# Refining a nanobody against a TonB C-terminal domain

## The target and the starting design

The target was a TonB C-terminal domain-containing protein from Alphaproteobacteria. TonB proteins pass energy from the inner membrane to transporters in the outer membrane.

Target sequence: MRKGHALVGLAVLTTAVRGAAAQTPQLPLNTLNEVSAALRACWVPPPIDQSRAGMQITVQMSFRRNGELFGHPRITFESAGASDDERLAYRVAVAKMIKRCAPLPFSNALGNALAGRPFTIRLIDHRKLREAGNVP

The binder was a nanobody, a single antibody domain that reaches its target mainly through three loops, CDR1 to CDR3. Residues are numbered sequentially along each chain, not by an antibody scheme.

Starting nanobody sequence: QVQLVESGGGLVQPGGSLRLSCAASRSVSSMITVGWYRQAPGKERESVASHLLGAPARYADSVKGRFTISRDNAKNTVYLQMNSLKPEDTAVYYCTTWDLRLNSESWGQGTQVTVSS

The two are predicted to dock like this:
């Protein structure tokens, strides 16, 4: 009768392992270039039927020391001539990028240096602009 | 423009509770980030709670476990439930949102919370 409790203990250990795995999707980030790369890896442009060739959108954000979003994101630039629907589609894509990536896995040194400071990233939809070849 | 109006502040004894409300002039379902900030006299404004739509809420360490942010889409209202209040929670509390359609950040005028015996 007492031996059945050992099997229950093993199930608890399995649960603890799954909890730990939820915290490790990315390697620690040490530089601003790595922050930009991590965010771009989460960037997915809108569906093609809502997109605009060569659309650029610039986002200013701040992060907590631990990589959580701090405050509101701010869209500081959108390509001239974009329609209201196009702008909305790209803003939705930015919100989804933040949701996928935050919290960013800052190293302690990067978190200390970056916390609360404005960080700016320009995102470009290259899918319809590839033959033009002009990427900054 | 999103107009935000806070209410529910007041004087409360330590250990007490208050629920702050933030009524929004547009649907809170279009607000990607919502948050509560507070500012005590002579101090910088600080984030208390924030919620990115579709993600877990986040809290300042000083209020974690005591405060809860929530949204009620039917009432276009954001809430801050504040339990186990302490004198150091005394501040003006501000609601803030970022509206995706307007690409705009909005702030309420604030509501005073005073925790004192």
């Amino acid at each position: 009768m007492r031996k059945g409790h050992a099997l229950v203990g093993l199930a608890v250990l399995t649960t603890a392992v799954r909890g730990a795995a939820a915290q490790t999707p990315q390697l620690p980030l040490n530089t601003l270039n790595e922050v930009s790369a991590a965010l771009r890896a989460c960037w997915v442009p809108p569906p093609i039927d809502q997109s605009r060739a060569g659309m650029q959108i610039t986002v200013q954000m701040s992060f907590r020391r631990n990589g959580e979003l701090f405050g509101h994101p701010r869209i500081t630039f959108e390509s001239a001539g974009a329609s209201d629907d196009e702008r909305l589609a790209y803003r939705v894509a930015v919100a989804k990028m933040i949701k996928r990536c935050a919290p960013l896995p800052f190293s302690n040194a990067l978190g200390n240096a970056l916390a609360g400071r404005p960080f700016t990233i320009r995102l470009i939809d290259h899918r319809k602009l590839r033959e033009a070849g002009n990427v900054p | 423009q999103v107009q935000l109006v806070e209410s529910g502040g007041g004087l409360v004894q330590p250990g007490g509770s208050l629920r702050l409300s933030c009524a929004a002039s547009r649907s809170v379902s279009s607000m990607i980030t919502v948050g509560w900030y507070r500012q005590a006299p002579g101090k910088e404004r600080e984030s208390v709670a924030s919620h990115l739509l579709g993600a877990p809420a986040r809290y300042a360490d000083s209020v974690k476990g005591r405060f809860t942010i929530s949204r009620d889409n039917a009432k276009n209202t954001v809430y801050l439930q504040m339990n186990s209040l302490k004198p150091e929670d005394t501040a003006v509390y501000y609601c803030t949102t970022w509206d995706l359609r307007l690409n705009s950040e909005s702030w309420g005028q604030g509501t005073q919370v005073t925790v004192s015996s």

Every structure and every binding outcome described here was computed; none was measured in a laboratory.

In the starting model, the nanobody sat across two kinds of surface. One was a helical face of the target, with greasy Leu88, Val92, Ala95 and Ile98 beside positively charged Arg91 and Lys99. The other was a more polar stretch running from Arg64 through His72 to Ile75. The binder's Ile32 (CDR1), Leu52 (CDR2) and Leu100 (CDR3) met the helical face. Its Thr33 and Thr96 hydrogen-bonded to target His72, Trp98 lay over His72, Pro73 and Ile75, and Asn103 bonded to the backbone of Ile75. Two salt bridges, pairings of opposite charges, joined binder Arg58 to target Glu68 and binder Glu105 to target Arg74.

Each round below changed the best design so far, and a mutation was kept only if predicted binding improved.

## Round 1: Leu100Asn

A change was made to the binder's CDR3: Leu100Asn. The predicted outcome for binding was a large decline, so the starting design stayed in place. Leu100 had nestled among target Leu88, Arg91 and Val92, with its backbone hydrogen-bonded to Arg91. With asparagine, the model settled on no reliable arrangement, so the new contacts could not be read. A likely reason is that a polar side chain suits this greasy spot poorly.

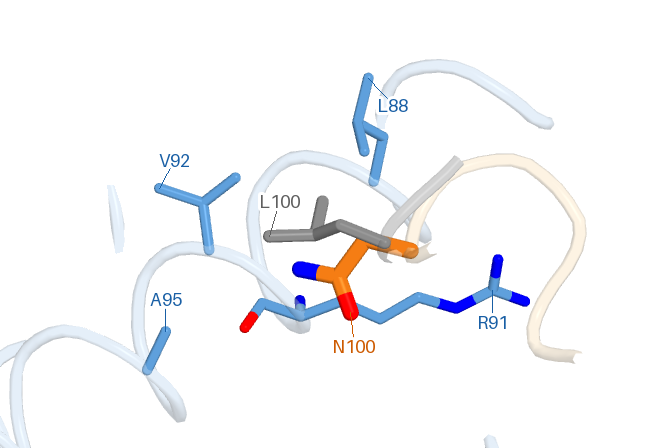
Leu100Asn, with the old side chain in gray, the new one in orange and target Leu88, Arg91, Val92 and Ala95 in blue. Dashes in these pictures mark polar contacts in a single prediction; the text goes by what most predictions agree on, which may be fewer bonds.

## Round 2: Arg58Asn

Comment attached to Arg58Asn, in CDR2: it seemed not to matter for predicted binding, and Arg58 was retained. The arginine had rested against target Glu68 and formed a salt bridge with it. Asparagine, shorter and uncharged, still touched Glu68 but lost the charge pairing. The inference is that this salt bridge added little in the starting design.

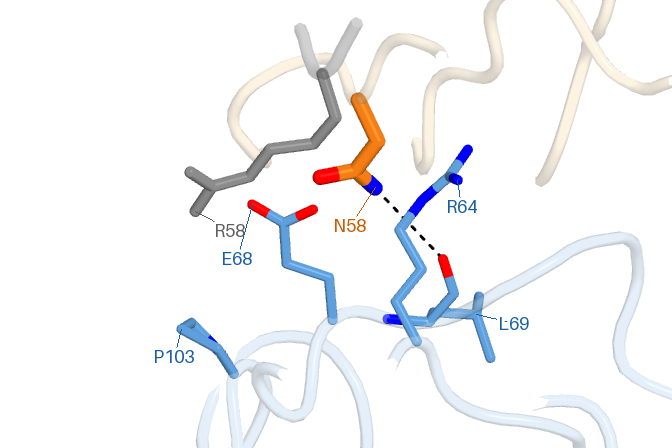
Arg58Asn beside target Arg64, Glu68, Leu69 and Pro103.

## Round 3: Ile32Val

The verdict on Ile32Val, in CDR1, was improved predicted binding, and Val32 was carried forward. Both side chains are greasy, and both lay against target Ala95; valine is just slightly smaller. The listed contacts were the same before and after, so they do not explain the gain.

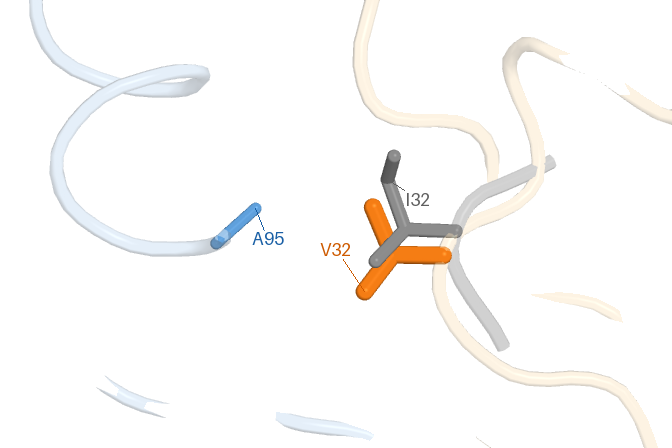
Ile32Val beside target Ala95.

## Round 4: Asn103Tyr

A change was made to the binder's CDR3: Asn103Tyr. The expected outcome for binding was a large decline, and Asn103 stayed. Its side chain had hydrogen-bonded to the backbone of target Ile75 while touching Ile75 and Arg91. Tyrosine bonded to the backbone of Pro73 instead and covered Pro73, Ile75 and Arg91, but the whole binder shifted. Thr33 lost its hydrogen bond to His72, Leu52 left Ile98 and Arg58 left Glu68, while Arg101 gained a salt bridge with Asp85. Tyrosine's bulk probably forced the move, at the expense of contacts elsewhere.

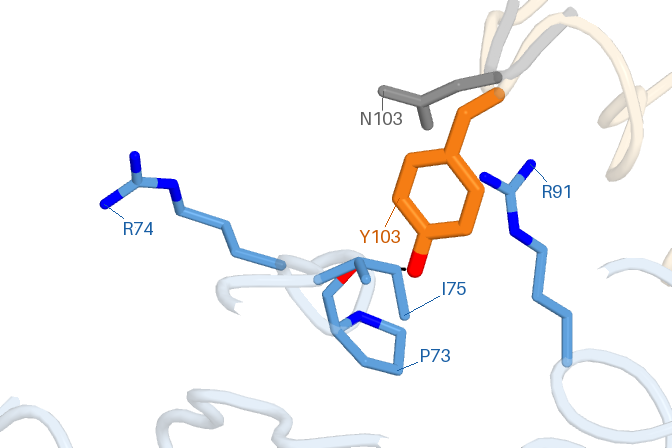
Asn103Tyr with target Pro73, Arg74, Ile75 and Arg91, the old binder laid onto the new pose.

## Round 5: Glu105Trp

Comment attached to Glu105Trp, in CDR3: it seemed to hurt predicted binding, and Glu105 was kept. The glutamate had touched target His72 and paired with the positive charge of Arg74. Tryptophan kept the His72 contact but could not form the salt bridge. The binder also shifted: Val32 reached Pro73 and Leu52 reached Leu69 and Gly71, but Leu52 lost Ile98 and Arg58 lost Glu68 altogether. The large ring system may have been hard to fit without disturbing its surroundings.

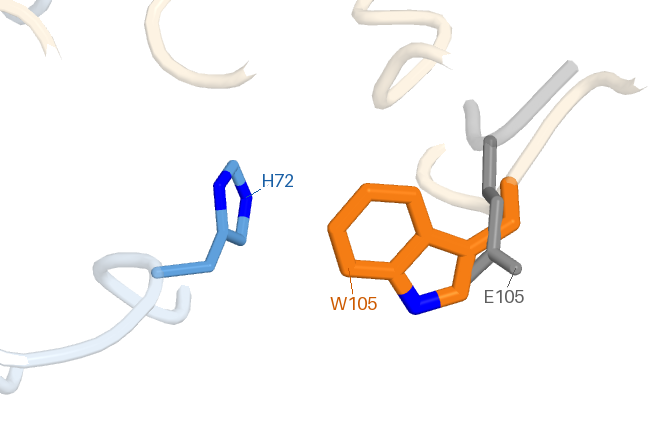
Glu105Trp with target His72, the old binder laid onto the new pose.

## Round 6: Ser50Thr

The verdict on Ser50Thr, in CDR2, was strongly reduced predicted binding, so Ser50 remained. Serine had only brushed target Arg64, and threonine, larger by one methyl group, made no steady contact at all. Losing so faint a touch does not account for so large a drop.

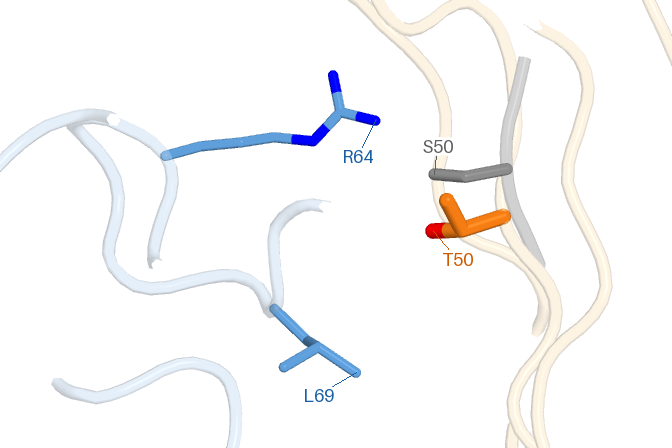
Ser50Thr beside target Arg64 and Leu69.

## Round 7: Trp98Leu

A change was made to the binder's CDR3: Trp98Leu. The predicted outcome for binding was essentially no change, and Trp98 stayed. Tryptophan had covered target His72, Pro73 and Ile75; leucine kept the first two and lost Ile75. Elsewhere, Val32 left Ala95 and Leu100 left Leu88, while Arg101 gained a salt bridge with Asp85. Leucine is also greasy, which may be why it could stand in for the larger ring.

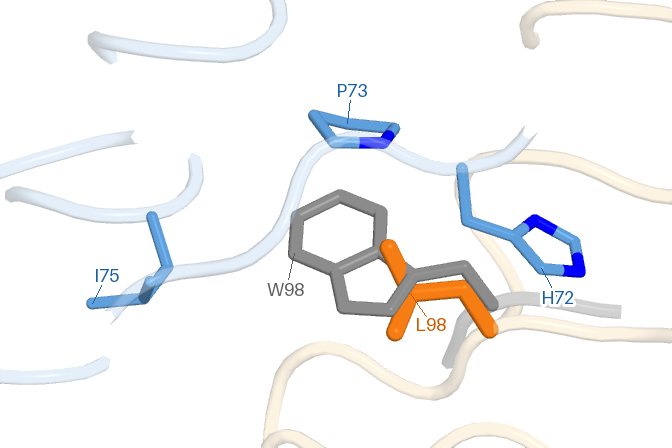
Trp98Leu beside target His72, Pro73 and Ile75.

## Round 8: Thr97Asn

Comment attached to Thr97Asn, in CDR3: it seemed to hurt predicted binding, and Thr97 was kept. Threonine had made only slight contact with target His72. In the mutant, the backbone of residue 97 hydrogen-bonded to His72. An added bond alongside a worse prediction leaves the decline unexplained by the contacts.

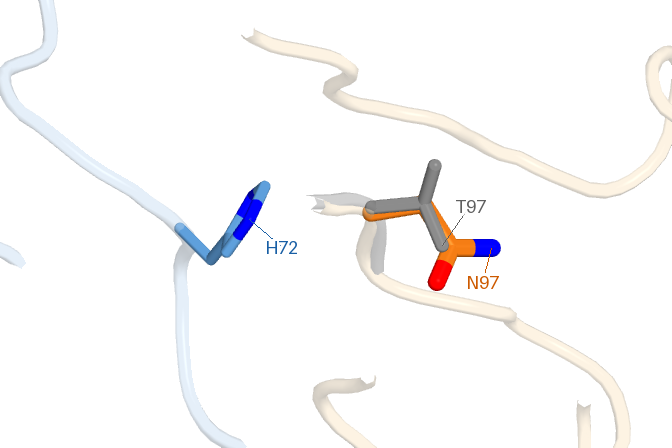
Thr97Asn beside target His72.

## Round 9: Thr33Gln

The verdict on Thr33Gln, in CDR1, was greatly reduced predicted binding, so Thr33 stayed. Threonine had hydrogen-bonded to target His72 and lain against His72 and Pro73. With glutamine the model found no dependable binding arrangement. Glutamine is polar too, so its greater length is the likelier problem.

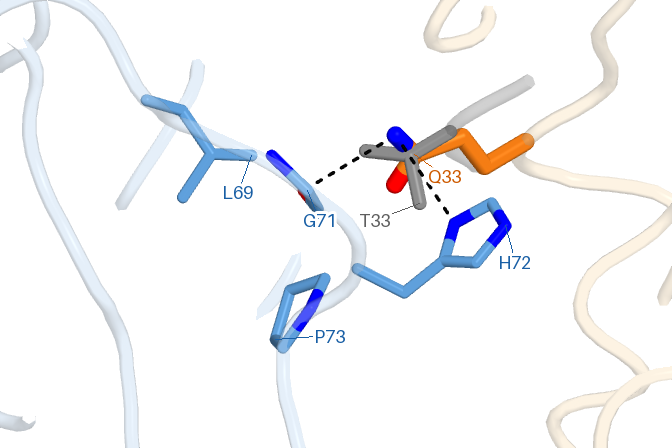
Thr33Gln beside target Leu69, Gly71, His72 and Pro73.

## Round 10: Trp98Tyr

A change was made to the binder's CDR3: Trp98Tyr. The modelled outcome for binding was an improvement, and Tyr98 joined Val32 in the best design so far. Tyrosine stayed against target His72 and Pro73, swapped its packing on Ile75 for Arg74, and hydrogen-bonded through its side chain to the backbone of Ile75. Val32 also reached Pro73, though Leu100 lost Leu88. Tyrosine's mix of aromatic ring and polar hydroxyl may suit this mixed surface better than a purely greasy leucine or a bulkier tryptophan.

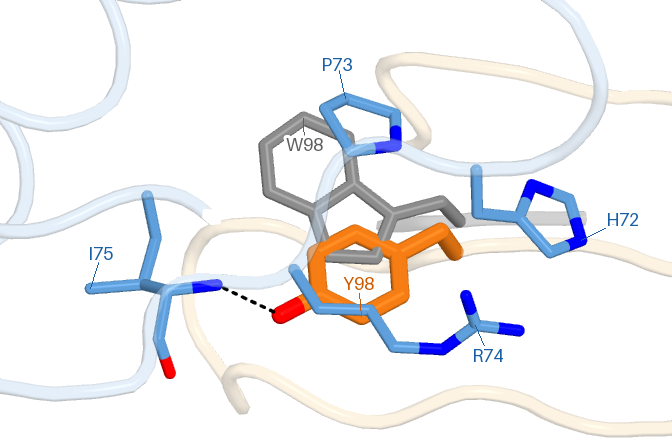
Trp98Tyr beside target His72, Pro73, Arg74 and Ile75.

## Round 11: Thr97Leu, Tyr98Phe and Arg101Trp

Comment attached to Thr97Leu, Tyr98Phe and Arg101Trp, made together in CDR3: they seemed to hurt predicted binding badly, and none was kept. Before the change, Thr97 had hardly met target His72, Tyr98 had held His72, Pro73, Arg74 and the backbone of Ile75, and Arg101 had lain against Leu88 with its backbone bonded to Arg91. Afterwards, no trustworthy arrangement emerged. All three mutations replaced polar side chains with greasier ones, which may have been too much at once, but the blame cannot be divided among them.

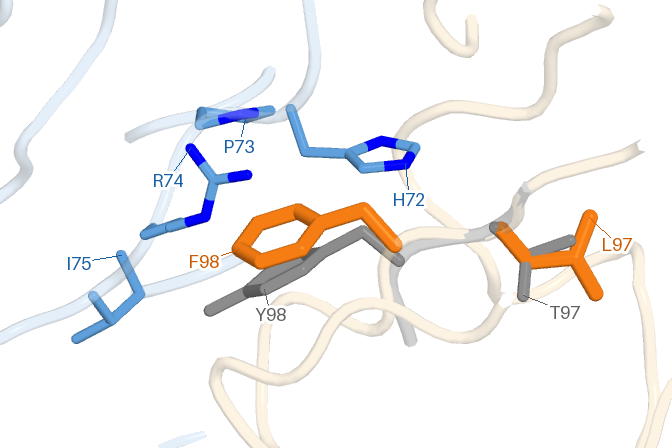
Tyr98Phe and Thr97Leu with target His72, Pro73, Arg74 and Ile75, the variant laid onto the earlier design's pose.

## Round 12: Leu52Phe

The verdict on Leu52Phe, in CDR2, was reduced predicted binding, so Leu52 stayed. Leucine had touched target Leu69, Ile98 and Lys99. Phenylalanine kept these and added Pro73 and Ala95, while neighboring Leu53 reached Ala95 and Lys99 and Arg101 paired with Asp85. In exchange, Val32 lost Pro73, and Thr33 lost both Pro73 and its hydrogen bond to His72. The larger ring may have crowded CDR1 out of place.

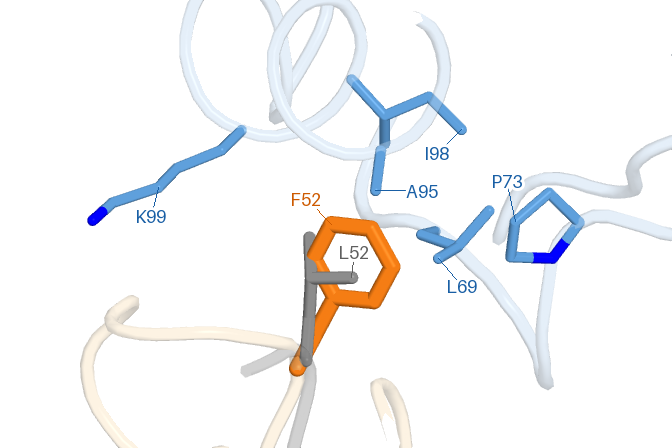
Leu52Phe beside target Leu69, Pro73, Ala95, Ile98 and Lys99.

## Round 13: Val32Leu, Leu52Phe and Ala55Leu

A change was made to the binder's CDR1 and CDR2: Val32Leu, Leu52Phe and Ala55Leu together. The predicted outcome for binding was an improvement, and all three were carried forward. Leu32 kept target Ala95 but lost Pro73. Phe52 covered Leu69, Ala95, Ile98 and Lys99, and Leu55 touched Lys99, where Ala55 had made no steady contact. Thr33 again lost Pro73, and Tyr98 lost both Arg74 and its bond to the Ile75 backbone. Phe52 alone had been predicted to hurt, so its companions mattered; the added greasy surface may have helped, but neither companion was tested alone.

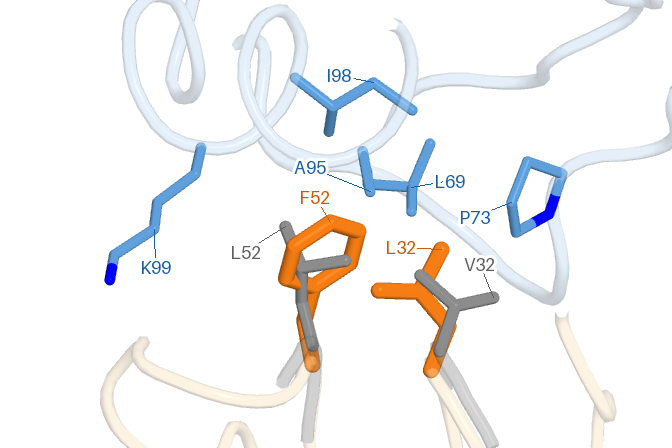
Leu52Phe and Val32Leu beside target Leu69, Pro73, Ala95, Ile98 and Lys99.

## Round 14: Glu105Ser

Comment attached to Glu105Ser, in CDR3: it seemed not to matter for predicted binding, and Glu105 was retained. Serine kept the contact with target His72 but gave up the salt bridge with Arg74. That charge pairing therefore appears dispensable, which fits the idea that bulk, more than lost charge, was the trouble with tryptophan here.

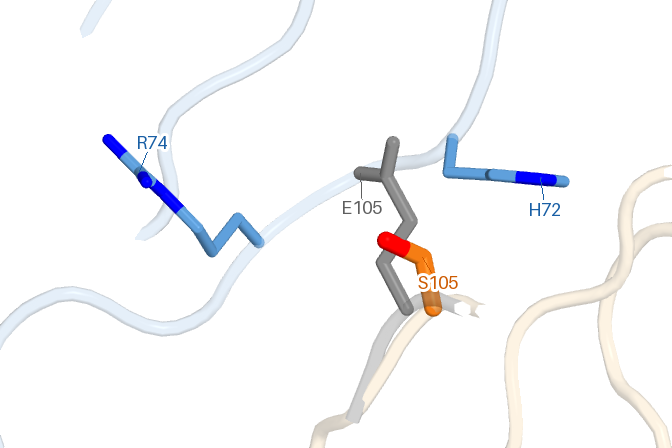
Glu105Ser beside target His72 and Arg74.

## Round 15: Leu100Tyr

The verdict on Leu100Tyr, in CDR3, was greatly reduced predicted binding, and Leu100 stayed. Leucine had touched target Arg91 and Val92, with a backbone hydrogen bond to Arg91. Tyrosine met Leu88 and Val92 but lost both interactions with Arg91. It was probably too large for this site, whereas asparagine had been too polar.

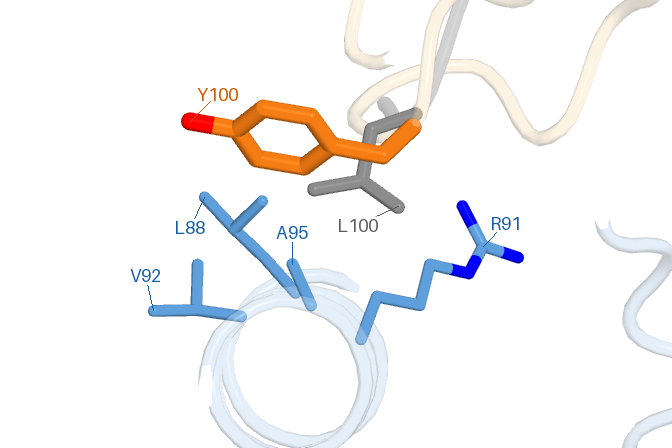
Leu100Tyr beside target Leu88, Arg91, Val92 and Ala95.

## Round 16: Arg58Asn

A change was made to the binder's CDR2: Arg58Asn, this time alongside Leu32, Phe52, Leu55 and Tyr98. The predicted outcome for binding was an improvement, and Asn58 was carried forward. Arg58 had again paired with target Glu68. Asn58 touched Arg64 and Glu68, and its side chain hydrogen-bonded to Arg64 and to the backbone of Leu69. Nearby, Ser47 bonded to Arg64, while Ser50 met Phe70 and bonded to the Gly71 backbone. Phe52 lost Leu69, and Leu100 lost its backbone bond to Arg91. A small, neutral, polar side chain may suit this polar loop, but only in the altered surroundings did it bring a predicted gain.

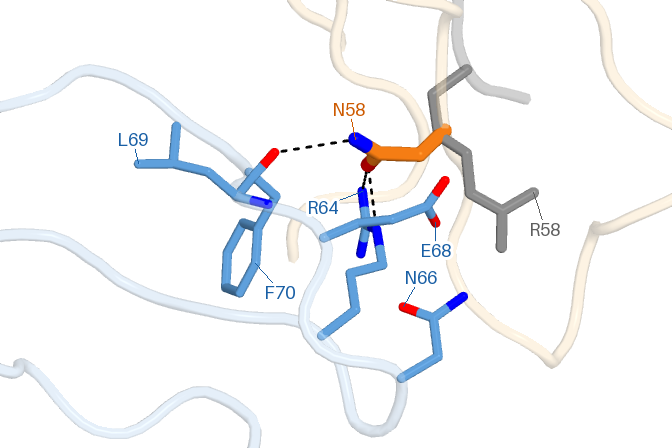
Arg58Asn beside target Arg64, Asn66, Glu68, Leu69 and Phe70.

## The final design

The best design overall was the one from this last round. It differed from the start by Ile32Leu, Leu52Phe, Ala55Leu, Arg58Asn and Trp98Tyr, and its predicted binding was far better.

Final nanobody sequence: QVQLVESGGGLVQPGGSLRLSCAASRSVSSMLTVGWYRQAPGKERESVASHFLGLPANYADSVKGRFTISRDNAKNTVYLQMNSLKPEDTAVYYCTTYDLRLNSESWGQGTQVTVSS

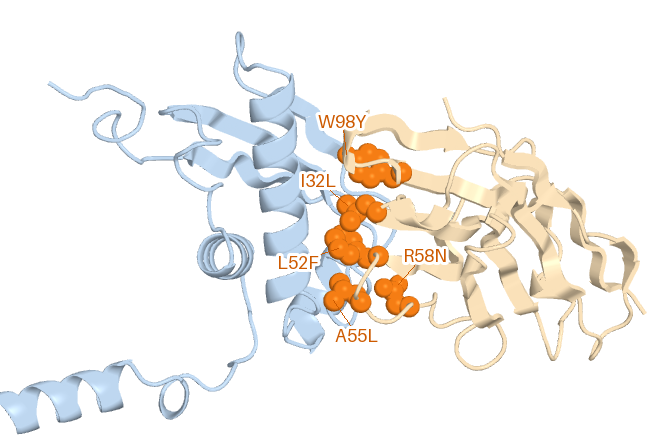
The whole final complex, with the target in pale blue, the binder in pale orange and the side chains that differ from the start as orange spheres.

## What this target wants from a binder

The predictions favored a greasy contact with the target's helical face. Position 100 carried much of it and called for leucine: polar asparagine and bulky tyrosine both brought large predicted losses. Position 32 suited a compact greasy residue. Valine was predicted to beat isoleucine, while leucine was seen only in combination. Phenylalanine at 52 was favored only together with Leu32 and Leu55, so these three are best treated as a set.

Around target His72 and Pro73, the predictions favored threonine at 33, not the longer glutamine, and tyrosine at 98 over tryptophan or leucine, which ranked alike. Asparagine at 103 was preferred to tyrosine. Position 105 tolerated glutamate or serine but not tryptophan. Along the polar loop from Arg64 to Gly71, asparagine at 58 became favorable once its surroundings had changed, and serine at 50 was strongly preferred to threonine.

What the predictions warned against was extra bulk at 33, 50, 100, 103 and 105, and polarity at 100. Threonine at 97 was also best left alone, since asparagine was predicted to be worse for no visible reason. More contacts did not always mean a better prediction, and a mutation's value could change with its neighbors, as positions 52 and 58 both showed.